Designing a minibinder against a Herpetosiphon haloacid dehalogenase

A phenylalanine on one of the target's helices stands out in this site, its ring surrounded by hydrophobic side chains from the starting binder. The target is a haloacid dehalogenase from Herpetosiphon, and its partner is a 63-residue minibinder. All structures and binding outcomes here are computed predictions, not measurements.

Target sequence: MVNSQQIQLLAFDLDGTLVDSAQGIVDTVNQVLAEHGFAGAEYRQIAPWIGLPLQVFWERLTDFLPENYAILTERYRTIYREIAIPSSRLFVGVAETISELKSAGYRLTIASSKITPVSAAVLQQVGLFEYFDLLMGNDSVTQPKPHAEMLEKTLAYFGLNSAQALMIGDTTHDITLGHNAQVASVAITTGTHDVATLSAAQPAAILNQLRELPAWLAQSAQR

Starting binder: MSEDKKFPMIIQRDEGKFFIRIDAEEPELDENGEEEDGKLVYKASNIKEFFKLIDEVYDKYFS

That phenylalanine is target F129, and around it sit binder I11 on the first strand, F18 on the second, and I47, F50 and F51 on the helix. The binder's first strand also runs alongside a target strand, with M9, I11 and R13 making backbone hydrogen bonds to target D139, L135 and D133. Binder I10, Q12 and R21 meet target Y157, while I54 and Y58, further along the helix, rest against target P117. This binder is the first working design.

The first new design carries M9Q/Y58N and is far less likely to bind, by the model. Binder M9 touches target P117 and hydrogen-bonds through its backbone to D139 and S140, whereas glutamine only grazes L135 and S140. Binder Y58 covers target I115 and P117, but asparagine finds no lasting partner, and binder F62 loses target D139 too. Stripping nonpolar cover from around P117 is a plausible cause, though neither replacement can be blamed alone.

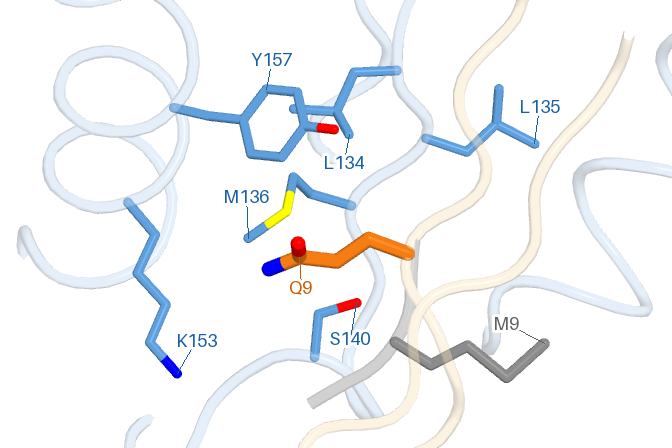
M9Q, with the old binder overlaid on the new pose, shows the old side chain in gray, the new in orange, and target residues including L135 and S140 in blue. Here and below, any dashes link polar atoms that lie close in one sampled model; the text goes by what most predictions agree on, which may be fewer bonds.

With I11S/F51I, the model makes binding far less likely. In the working design, binder I11 lies against target T116, F129 and L135, and binder F51 against A120, Q124 and F129. The altered binder cannot be placed reliably, so there are no new contacts to compare. Both replacements shrink side chains around F129, which probably leaves too little hydrophobic surface there.

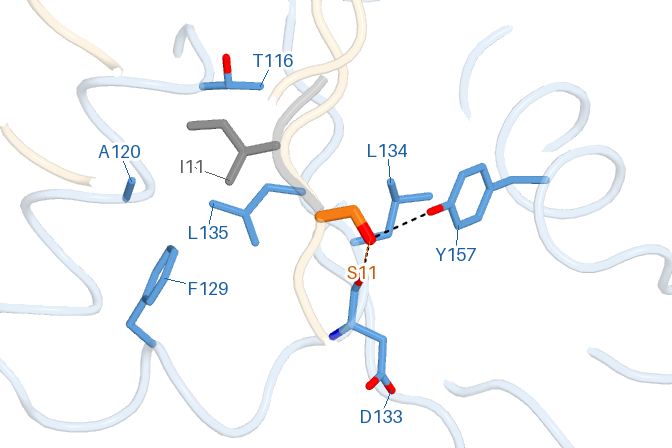
I11S is shown with target residues including T116, F129 and L135.

I11F/I54F gives a design the model finds far less likely to bind. The binder shifts, putting F11 against target L134 and Y157, away from F129, while binder F54 touches T116 as well as P117. Binder F7 picks up target S140, V141 and T142, but M9 loses its hydrogen bonds and its contact with P117. One or both new rings may be too bulky for the original strand pairing.

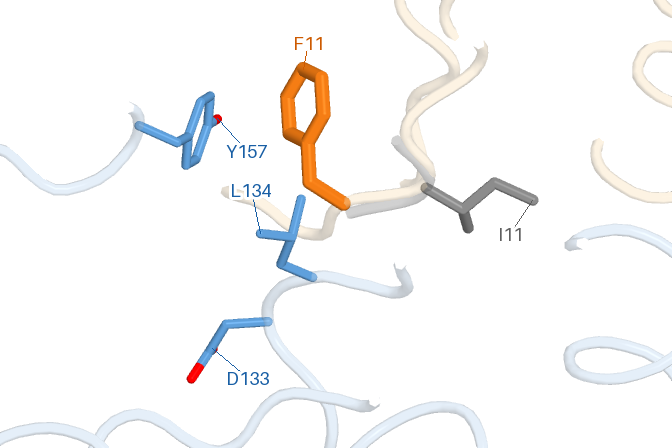
I11F appears near target D133, L134 and Y157, with the old binder overlaid on the new pose.

Next comes I47K/F51L on the binder helix, which lowers the modelled likelihood of binding. Lysine keeps the isoleucine's contacts with target F129 and E130, adding a salt bridge to E130 and a hydrogen bond to Q124. Leucine still meets target Q124 and F129 but no longer reaches A120. Binder I11 also loses F129, and M9 loses P117. The new polar bonds apparently do not make up for the thinner packing.

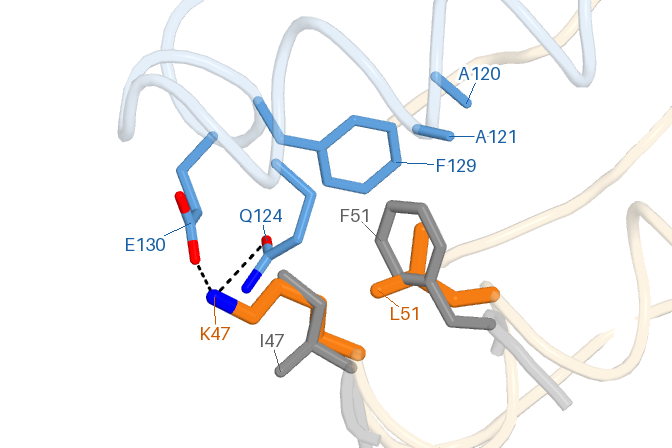
I47K/F51L is shown with target A120, A121, Q124, F129 and E130.

R21L, on the second strand, leaves the design about as likely to bind, by the model. The arginine's hydrogen bond to target Y157 gives way to leucine packing against the same residue, and binder M9 slips off target P117. Tyrosine offers both a hydroxyl and a ring, so this may be an even trade. The starting binder remains the working design.

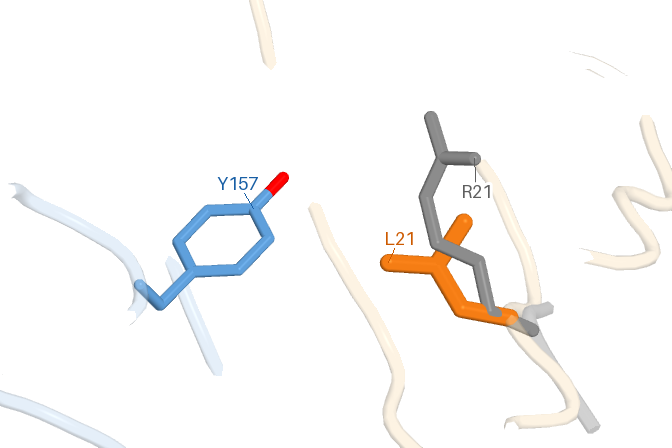
R21L is shown beside target Y157.

The design with I54Q/F62Y is predicted to be less likely to bind. Glutamine still touches target P117, but brings a polar amide to a nonpolar ring. Binder F62 rests on target D139, which tyrosine only brushes. Binder R21 and I47 gain some packing, while M9 loses P117 and the salt bridge from binder D55 to target R81 disappears. Either replacement could be responsible.

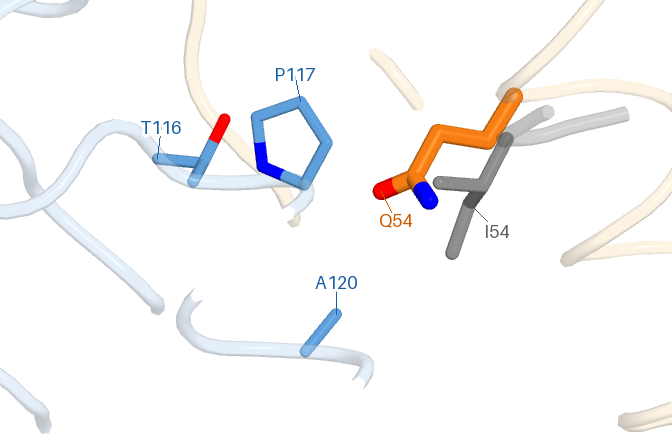
I54Q is shown with target T116, P117 and A120.

S2N/Q12V makes the design more likely to bind, by the model. Binder position 2 lies in a loop and has no stable target contact before or after. At position 12, valine gives up the glutamine's hydrogen bond to target Y157 but stays packed against it. Binder R13 and R21 gain packing on target D133 and Y157, while M9 loses P117 and I47 loses E130. Valine favors strands and suits an aromatic neighbor, which could explain the gain, although it is not tested alone. Both replacements enter the working design.

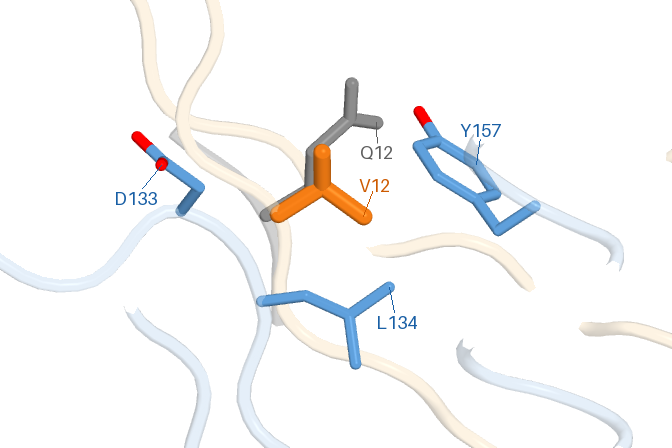
Q12V is shown with target D133, L134 and Y157.

On that background, F50M reduces the predicted chance of binding. Methionine still touches target F129, binder I47 gains target Q124 and E130, and binder R13 loses its packing on D133. These shifts do not clearly explain the drop. A rigid ring may simply fit against F129 better than a flexible chain does.

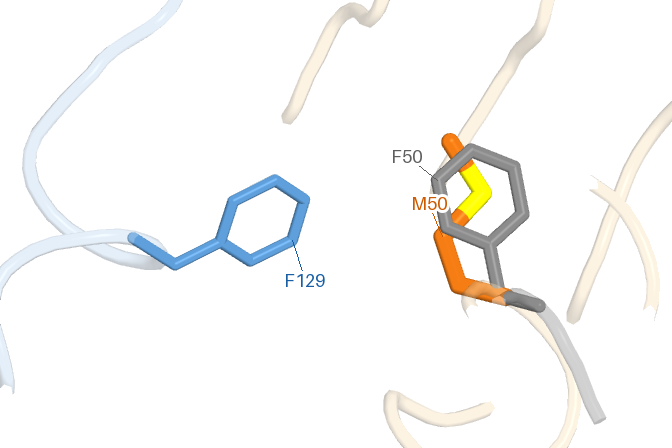
F50M is shown beside target F129.

After E35I, the modelled likelihood of binding is essentially unchanged. This binder loop position makes no lasting contact as either glutamate or isoleucine, so the target probably has little to respond to. The working design keeps E35.

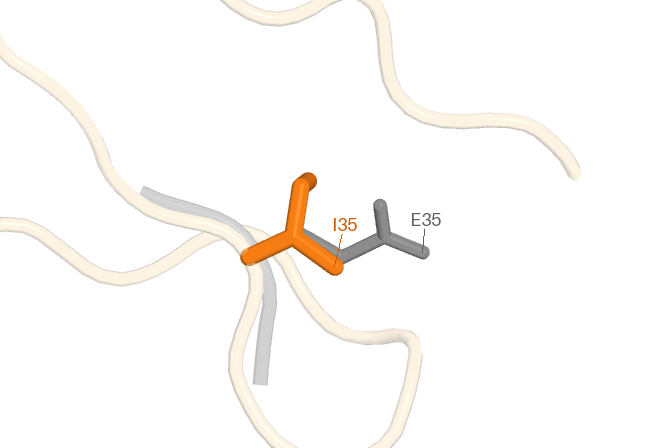
E35I is shown with no target residue near enough to draw.

The charge reversal E3K is about as likely to bind as the working design, according to the model. In this binder loop, glutamate just brushes target T142 and lysine has no regular partner. So faint a contact seems to matter little, and E3 stays.

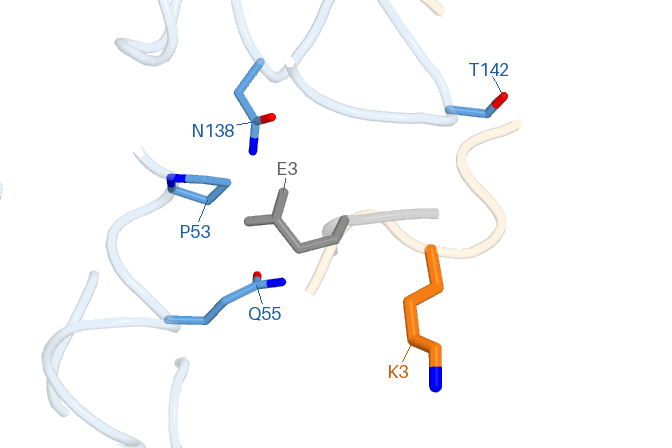
E3K is shown with target P53, Q55, N138 and T142.

P8F, early in the first strand, raises the predicted likelihood of binding. Proline touches only target S140, whereas phenylalanine extends across S140, V141 and T142. This is a single replacement, so the credit is its own. The ring probably helps by covering more of the target loop, and removing proline may also ease the strand's geometry. F8 joins the working design.

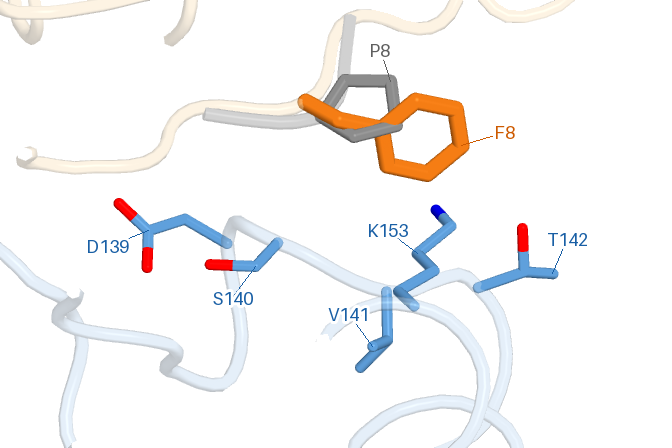
P8F is shown with target residues including S140, V141 and T142.

By the model, F51M makes binding neither more nor less likely. Methionine reaches the same target residues as phenylalanine: A120, Q124 and F129. The earlier leucine misses A120, so hydrophobic reach may count for more than aromaticity here, though that design also carries I47K. The working design retains F51.

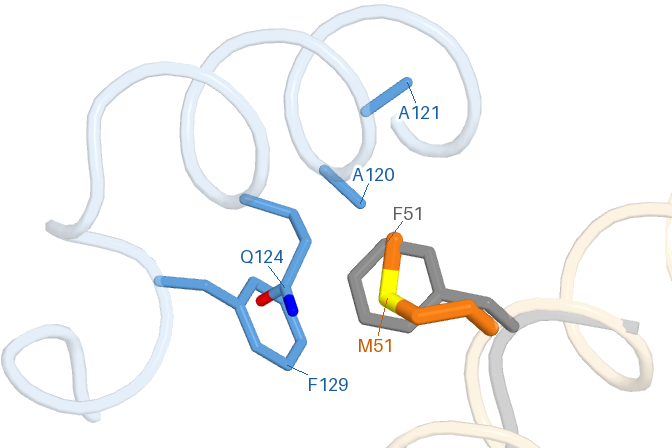
F51M is shown with target A120, A121, Q124 and F129.

The pair F8G/V12M comes out less likely to bind in the model. Glycine has no side chain to lay across the target loop and only skims D139 and S140. Methionine keeps the valine's contact with target Y157 and adds L134, and binder D23 gains a salt bridge to target K153. Losing the F8 ring is a reasonable explanation given the P8F result, but V12M may contribute.

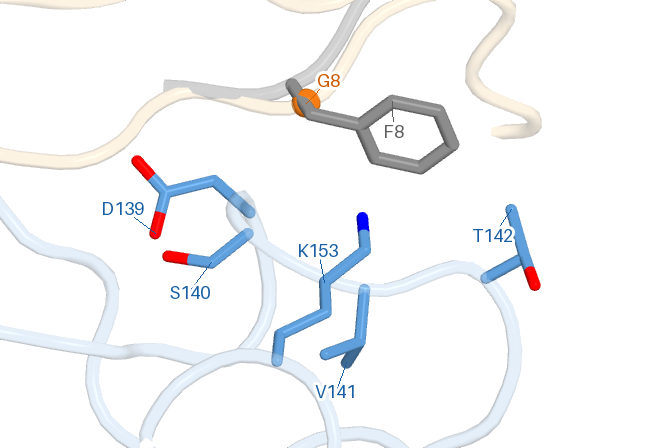
F8G is shown with target D139, S140, V141, T142 and K153.

I54Y makes the design far less likely to bind, by the model. Tyrosine touches target P117 just as isoleucine does, but further along the binder helix F62 comes away from target D139. The larger side chain may keep the helix from seating properly. Designs with phenylalanine or glutamine here also fall behind, each alongside another replacement, which fits a preference for something compact and nonpolar.

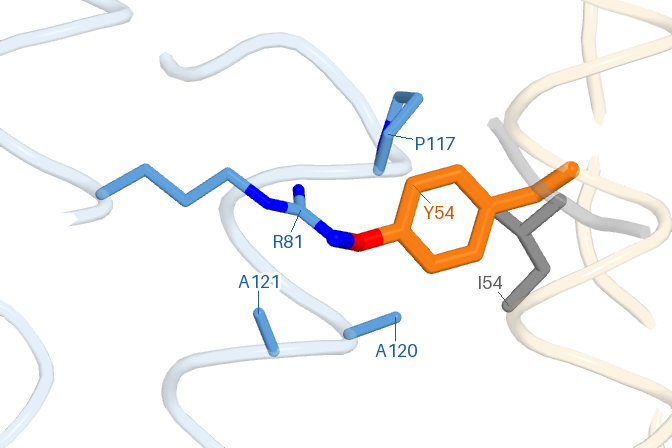
I54Y is shown with target R81, P117, A120 and A121.

With two tryptophans, R21W/F50W, predicted binding becomes far less likely. Binder W21 still meets target Y157 and W50 still meets F129, but binder I10 loses Y157 and F18 loses target E130. The large rings may hold their own contacts while displacing their neighbors. Their separate effects are unknown.

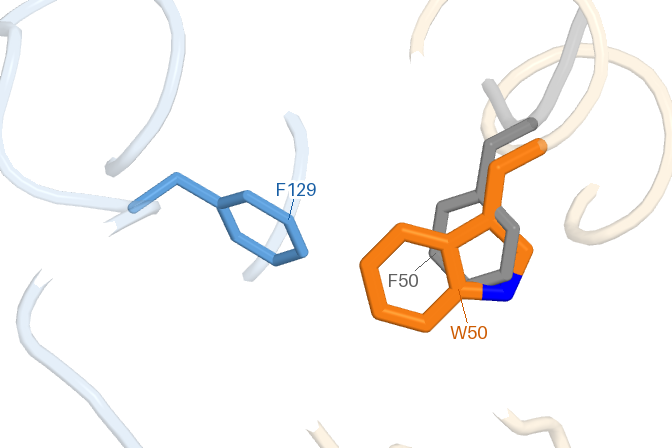
F50W is shown beside target F129.

K5R leaves the computed chance of binding about where it is. Lysine in this binder loop has no stable target contact, while arginine hydrogen-bonds to the backbone of target N138 and V141 and lies against D139. The contacts do not explain the lack of gain, though fixing a flexible, solvated side chain in place may offset them. The replacement is not carried forward.

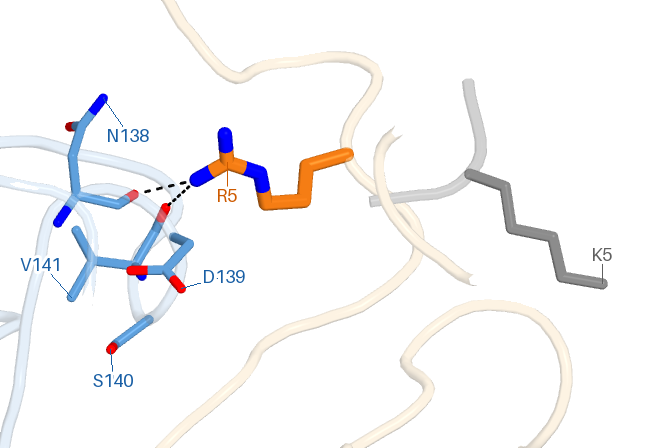
K5R appears near target N138, D139, S140 and V141, with the old binder overlaid on the new pose.

The best design overall carries S2N/P8F/Q12V. By the model it is far more likely to bind than the starting binder, and its interface is predicted with confidence.

Final binder: MNEDKKFFMIIVRDEGKFFIRIDAEEPELDENGEEEDGKLVYKASNIKEFFKLIDEVYDKYFS

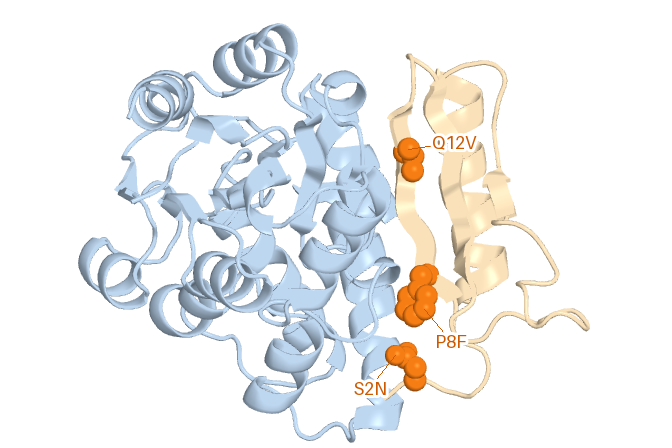
The whole final complex shows the target in pale blue, the binder in pale orange, and side chains that differ from the start as orange spheres.

Against this target, the predictions favor a binder strand whose backbone pairs with target D133, L135 and D139 through binder positions 13, 11 and 9. Along that strand they favor an aromatic ring at position 8 to cover target S140 to T142. The best design also has isoleucines at 10 and 11, valine at 12 against target Y157, and R13 in a salt bridge with D133. Binder position 21 can meet Y157 with either arginine or leucine.

On the binder helix, the predictions favor well-fitted hydrophobic side chains: I47, F50 and either phenylalanine or methionine at 51 around target F129, then a compact I54 and the Y58 ring over P117, with F62 beside D139. They disfavor designs that put small or polar residues into these patches, as well as those that add bulk at binder positions 11, 50 or 54, although much of that evidence comes from paired replacements. Extra hydrogen bonds and salt bridges are no predicted substitute for this packing, and replacements at binder loop positions 3, 5 and 35 make little difference.